# Tuning a minibinder against a histidine kinase

The target is a histidine kinase from Pseudomonadota, possibly a single domain of it.

Target sequence: MHKLLDILASGIHDAKNQLFIAESIISAAEAAHGIPMGEARYAIEAAANRLSRTLTAYHLMRHDAAASITPTIVGDVCDEVMLAQRKHLAERGIDLNIDCQVFDEWPLDRDLVTDMLNNAVQNAGRFAGKAVQVSASTDDGWLCLRVDDDGPGFATLPPATGTGLMVAERLARLHHRHGRQGNLLLSNQGPLGGARFELRLP

Starting binder: SKRRRRYLKLVKRLEKDFLKSLKKFEKNPKKYPGPWQFEIAALLFRFFLKIAQKTKDQDEFEYAVYQLAQLRRFFSDFLR

The two are predicted to dock like this:
Amino acid sequence: MHKLLDILASGIHDAKNQLFIAESIISAAEAAHGIPMGEARYAIEAAANRLSRTLTAYHLMRHDAAASITPTIVGDVCDEVMLAQRKHLAERGIDLNIDCQVFDEWPLDRDLVTDMLNNAVQNAGRFAGKAVQVSASTDDGWLCLRVDDDGPGFATLPPATGTGLMVAERLARLHHRHGRQGNLLLSNQGPLGGARFELRLP
Amino acid sequence: SKRRRRYLKLVKRLEKDFLKSLKKFEKNPKKYPGPWQFEIAALLFRFFLKIAQKTKDQDEFEYAVYQLAQLRRFFSDFLR
């Protein structure tokens, strides 16, 4: 069973890479020549994102799942989320702001944490009225990464259906140091009046 | 303007990471399956780096920086 799944994951990984290269080539052609290729880019990006989410779920459901922890500048993670999300949210009248108060490196899995924050911002953007905020701070040796919105909040806590929340909690728990283990906190009535997604990493 | 300054610092770090990745790849390219993928990604990185360094259009700048960040992620994953 695991060997077959590993073969399939390798094939999905190769397909994801080929789609990424194709998207990047189209992006370069659009930038160089001004040819509008938005529909082609969107279709390829959507397929690559779906494959990437499938690989992430496979990785996390493995018994031997592990994070690739490296010293990472927290502001770079926040900036990558802003780059990925700002224009889409702005087209829907939603203002995305970054408040990063962590100026140094933190040991974390850069790509997994960036994915968690991107998912949280996408979810916040579905329900926000005007504002989504990503913030970073430290608290008693914890890195705290937060996504707040001004929407109605979570209908239930814990949310009734949440494969994505199970994945995010699992990703958080793969970060452990100094006898502490990362966790995910969800709450309502946050600083913008809506939902709060908070990732705490040791 | 402050956002542009942050992104310029990010670009400098992305270029540093790219050069490390390039050096690692060039030591033994045949170690990696599908080495042509890295070679194309490296050309694309240089292309978007030139845009990020020269463009005056803020939207074009941010698009280029986003592409550089995605390429860093590709290099990291490919060389793992």

All structures and binding effects here are computed by a model, not measured.

## 1. What does Pro33→Lys/Glu60→Lys/Tyr63→Gln/Gln67→Lys do?

In the starting binder, loop residue Pro33 has no steady partner. On the third helix, Glu60 grazes the target's Ala31, Tyr63 hydrogen-bonds to its Ser27, and Gln67 skims its Glu23, Ser24 and Ser27.

The mutant ranks higher and becomes the running best. Lys33 forms a salt bridge with the target's Asp14, and Lys67 forms another with Glu23 while hydrogen-bonding to Ser24. Pairing these acids plausibly outweighs the lost Ser27 bond, though no swap is tested alone.

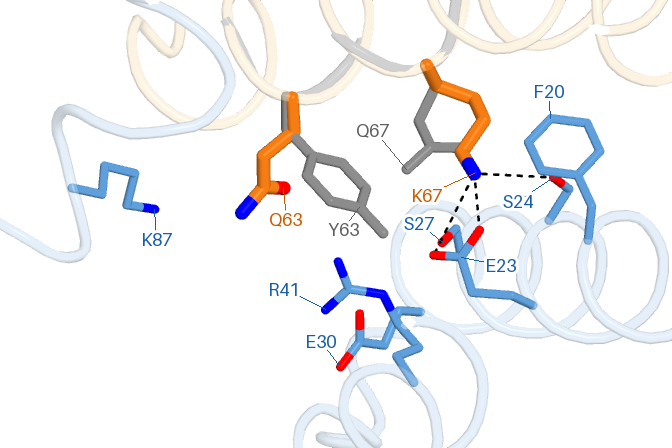
Gln67→Lys and Tyr63→Gln near the target's Glu23, Ser24 and Ser27, with old side chains gray, new ones orange and target residues blue. The close-ups each come from a single predicted structure, whose polar contacts are dashed; the discussion ignores those that don't recur across predictions.

## 2. How about Tyr7→Lys/Arg13→Asn/Arg73→His/Phe74→Ser?

On the first helix, Tyr7 rests on the target's Asp79 and Leu83, and Arg13 pairs with its Asp76. On the third, Arg73 bridges the target's Asp111 and Asp115, while Phe74 covers Asn17, Phe20 and Ile21.

The predicted effect is strongly negative, with no reliable pose. Serine cannot fill an aromatic ring's space, and asparagine and mostly neutral histidine probably cannot sustain the salt bridges.

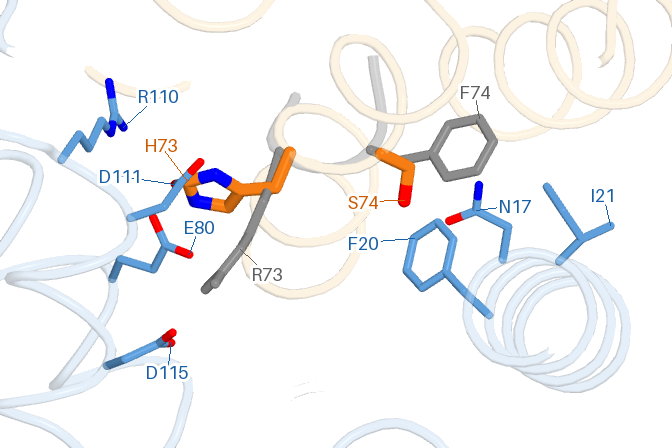
Phe74→Ser and Arg73→His on the earlier pose, near the target's Phe20, Ile21, Asp111 and Asp115.

## 3. What comes of Leu10→His/Asp17→Gln/Ala69→His/Gln70→Ile?

Leu10, Ala69 and Gln70 lie against the target's Asp76, Glu80 and Phe20 respectively, and Asp17 brushes its Arg110.

This mutant ranks far lower. Yet His10 gains hydrogen bonds to the target's Asp76 and Asp79, and His69 and Ile70 keep the old partners. The contacts don't explain the drop.

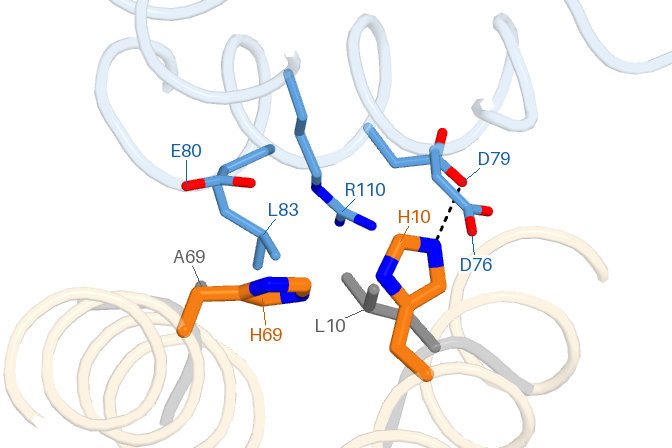
Leu10→His and Ala69→His beside the target's Asp76, Asp79 and Glu80.

## 4. Where does Glu62→Arg/Val65→Lys/Arg72→Met/Asp77→Thr lead?

Glu62 and Val65 touch the target's Leu83. Glu62, Arg72 and Asp77 form salt bridges with its Arg86, Asp111 and Lys16 respectively.

It ranks much lower, and the model cannot place it confidently. Each of those paired charges is erased or reversed, which is the likely cost.

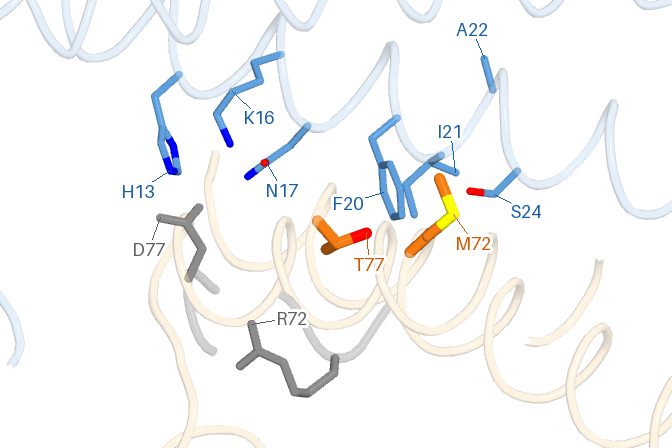
Arg72→Met and Asp77→Thr on the earlier pose, with the target's His13, Lys16 and Asn17.

## 5. What happens with Tyr7→Phe/Ile40→Lys/Glu62→Arg/Ala69→Arg?

Tyr7 and Glu62 share the target's Leu83, Ile40 on the second helix meets its Ile25, and Ala69 sits against its Glu80.

The predicted effect is large and negative. Phe7 and Lys40 lose the old packing, while Arg62 and Arg69 land near the target's Arg86 and Arg110. Repulsion and poorer nonpolar contact may both contribute.

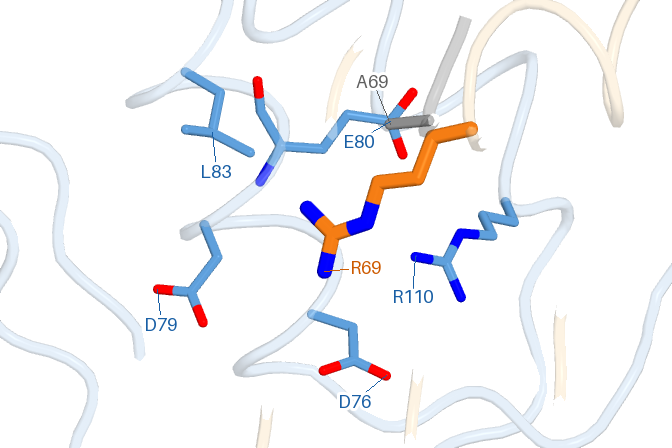
Ala69→Arg near the target's Glu80 and Arg110.

## 6. And Leu14→Arg/Ala41→Phe/Lys67→Gln/Arg72→Asn?

Leu14 and Ala41 only graze the target's Arg110 and Ile21. Lys67 and Arg72 pair with its Glu23 and Asp111.

The mutant ranks far below the running best, without a dependable pose. Neutral amides cannot form salt bridges, and the bulkier newcomers may also crowd the interface.

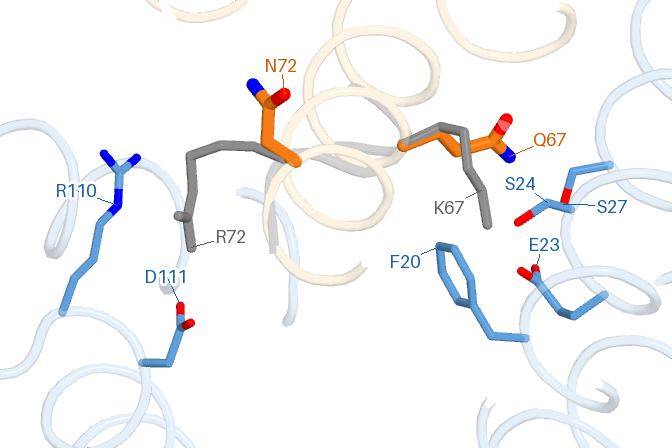
Lys67→Gln and Arg72→Asn on the earlier pose, near the target's Glu23 and Asp111.

## 7. How does Phe48→Tyr/Leu71→Met/Arg72→Leu/Arg73→Tyr fare?

Phe48 leans on the target's Ser27 and Ala28, and Leu71 on its Phe20. Both arginines engage the target's Asp111.

It ranks far lower, and its placement is uncertain. The first two swaps are chemically mild, so suspicion falls on stripping the positive charge that faces the target's Asp111 and Asp115.

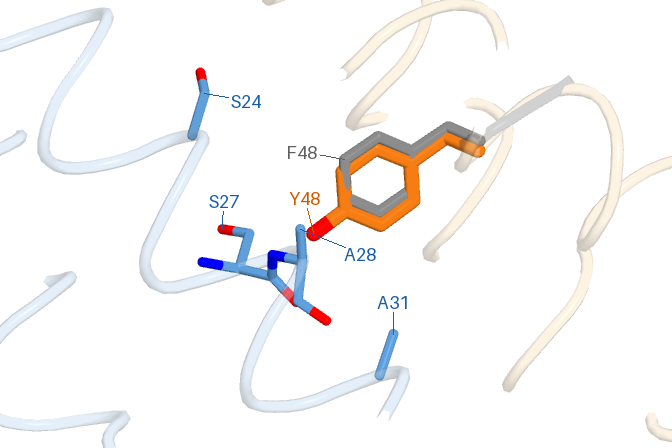
Phe48→Tyr on the earlier pose, beside the target's Ser27 and Ala28.

## 8. What follows from Tyr7→Lys/Lys67→His/Ala69→Glu/Leu71→Lys?

Tyr7 and Leu71 contact the target's Leu83 and Phe20, Lys67 pairs with its Glu23, and Ala69 faces its Glu80.

The predicted effect is sharply negative, and no trustworthy pose emerges. In the earlier arrangement, the lysines would bring charge to greasy surfaces and Glu69 would meet another acid, both plausible penalties.

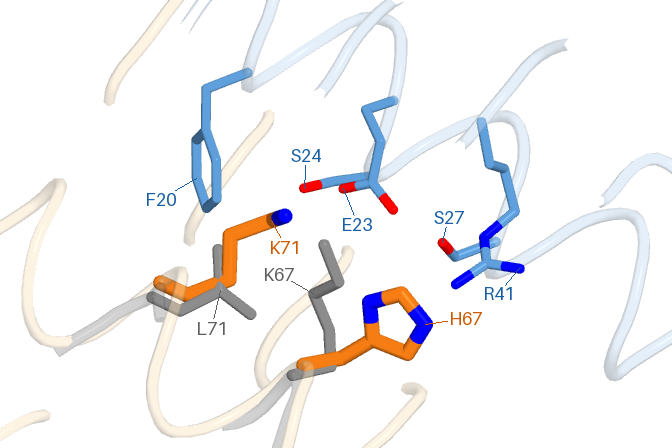
Lys67→His and Leu71→Lys on the earlier pose, near the target's Phe20 and Glu23.

## 9. What about Arg6→Tyr/Arg13→Lys/Tyr66→Leu/Arg73→His?

Arg6 pairs with the target's Asp79, Arg13 with Asp76, and Arg73 with Asp111 and Asp115. Tyr66 covers the target's Leu83 and Ala84.

This one ranks much lower and has no settled pose. Lys13 preserves its charge, but Tyr6 and His73 probably leave target aspartates unpaired.

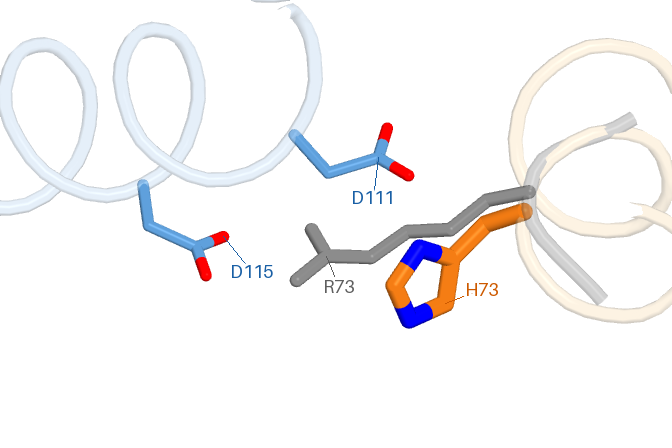
Arg73→His on the earlier pose, facing the target's Asp111 and Asp115.

## 10. What is the effect of Arg13→Tyr/Ile40→Arg/Arg72→Val/Phe74→His?

Arg13 and Arg72 bridge to the target's Asp76 and Asp111. Ile40 contacts its Ile25, and Phe74 its Phe20 and Ile21.

The predicted effect is heavily negative, leaving the pose in doubt. The chemistry seems inverted, with uncharged residues facing acids and polar ones facing hydrophobic patches.

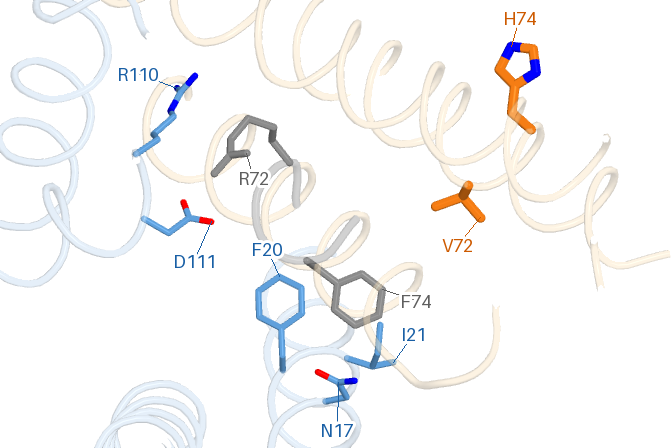
Arg72→Val and Phe74→His on the earlier pose, near the target's Asp111, Phe20 and Ile21.

## 11. How does Lys33→Pro/Gly34→Asn/Gln37→Leu/Lys67→Glu turn out?

Lys33 and Lys67 pair with the target's Asp14 and Glu23. Gly34 has no steady partner, and Gln37 skims the target around Gln18.

The mutant ranks far lower. Both lysine bridges vanish, and Glu67 finds the target's Arg41 but sits near its Glu23. The binder's Gln70, Leu71 and Phe74 all lose the target's Phe20, which may deepen the fall.

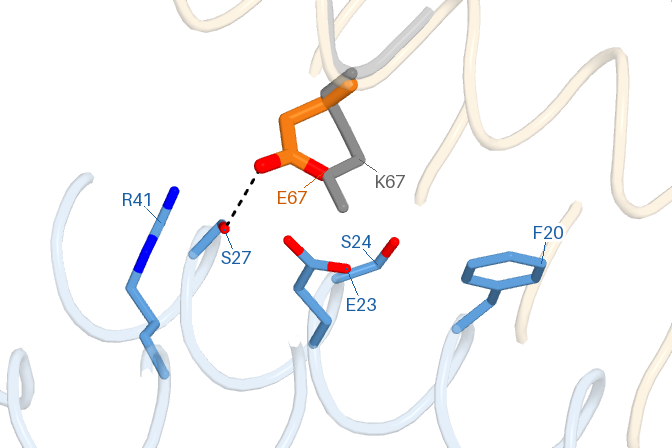
Lys67→Glu among the target's Phe20, Glu23, Ser27 and Arg41.

## 12. What does Asp59→Glu/Tyr66→Phe/Lys67→Glu/Arg72→Asn bring?

Asp59 brushes the target's Arg86 and Lys87, and Tyr66 rests on its Leu83 and Ala84. Lys67 and Arg72 engage its Glu23 and Asp111.

A much lower rank follows, with no convincing pose. The first two swaps are conservative, making the loss of positive charge the likelier cause.

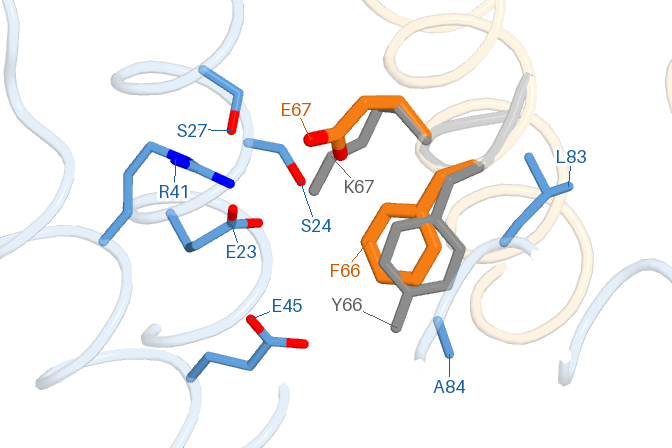
Lys67→Glu and Tyr66→Phe on the earlier pose, near the target's Glu23, Leu83 and Ala84.

## 13. Where does Lys33→Pro/Ala41→Pro/Lys60→Glu/Lys67→Glu land?

Lys33 and Lys67 pair with the target's Asp14 and Glu23, while Ala41 and Lys60 graze its Ile21 and Ala31.

It ranks lower. Glu67 hydrogen-bonds to the target's Ser24 and Ser27, which apparently cannot offset lost salt bridges and repulsion from Glu23. Pro41 meets the target's Ile21 but may distort the binder's helix, as neighboring Ile40 loses the target's Ile25.

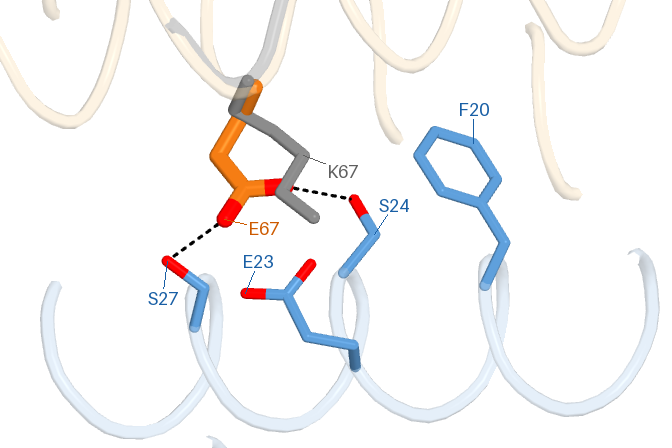
Lys67→Glu beside the target's Glu23, Ser24 and Ser27.

## 14. What changes with Leu8→Lys/Gln37→Lys/Leu43→Lys/Asp77→Glu?

Neither leucine steadily touches the target, and Gln37 skims it near Asp14. Asp77 hydrogen-bonds to the target's His13 and pairs with its Lys16.

The predicted effect is positive, and this mutant becomes the running best. Glu77 keeps the Lys16 bridge but loses His13 and approaches the target's Asp111, while the lysines make no firm contact. The contacts don't explain the gain, though added positive charge may suit this acid-rich surface.

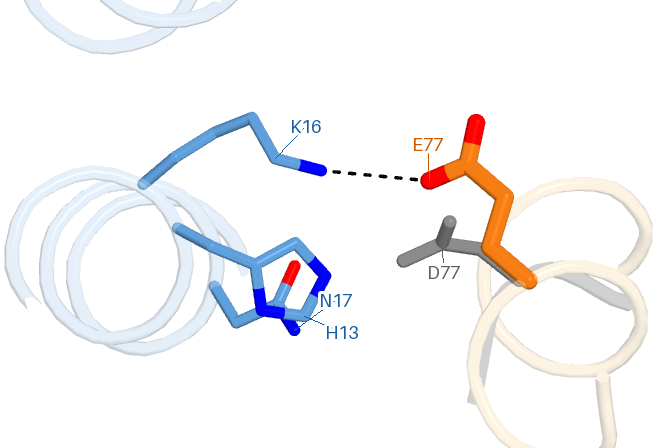
Asp77→Glu near the target's His13 and Lys16.

## 15. What results from Arg6→Gln/Leu10→Ile/Phe47→Tyr/Phe48→Leu?

Arg6 pairs with the target's Asp79, and Leu10 touches its Asp76. Phe47 covers the target's Ala28, Ala31 and Ala32, and Phe48 its Ser27 and Ala28.

The mutant ranks far below the new running best. Gln6 shifts to the target's Met82 and Ile10 to Asp79, while Tyr47 loses Ala31 and Leu48 has no steady contact. The missing salt bridge and thinner packing probably share the blame.

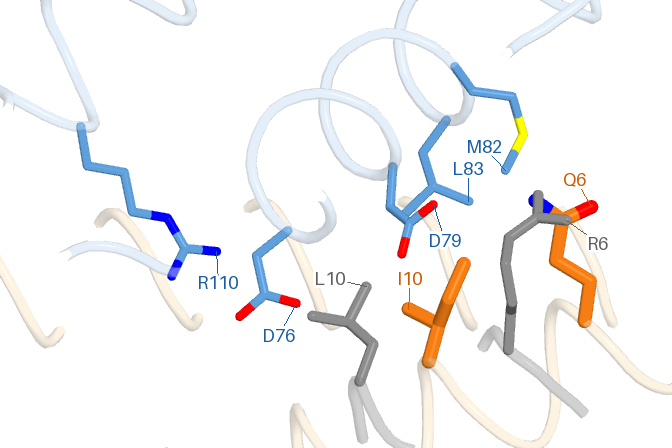
Leu10→Ile and Arg6→Gln near the target's Asp76, Asp79 and Met82.

## What does this target want?

The best design is mutant 14, which also carries the swaps of mutant 1. It ranks far higher than the start, with a confidently predicted interface.

Final binder: SKRRRRYKKLVKRLEKDFLKSLKKFEKNPKKYKGPWKFEIAAKLFRFFLKIAQKTKDQDKFEQAVYKLAQLRRFFSEFLR

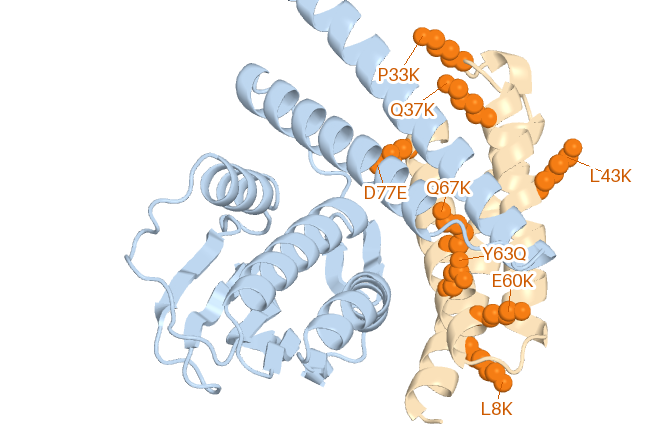
The final complex, with the target pale blue, the binder pale orange and changed side chains as orange spheres.

Because swaps always come in groups, preferences at single positions are inferences. The predictions favor positive binder residues opposite target acids: Arg6 at Asp79, Arg13 at Asp76, Lys33 at Asp14, Lys67 at Glu23, Arg72 at Asp111, and Arg73 at Asp111 and Asp115. Binder acids at 59, 62 and 77 complement the target's Lys87, Arg86 and Lys16.

They also favor hydrophobic cover. The binder's Leu71 and Phe74 shield the target's Phe20, its Ile40, Leu44, Phe47 and Phe48 line the target from Ser24 to Ala32, and its Tyr7, Val65 and Tyr66 surround the target's Leu83.

The modelled results argue against neutralizing or reversing the paired charges, making those packing residues smaller or more polar, and enlarging the binder's Ala69.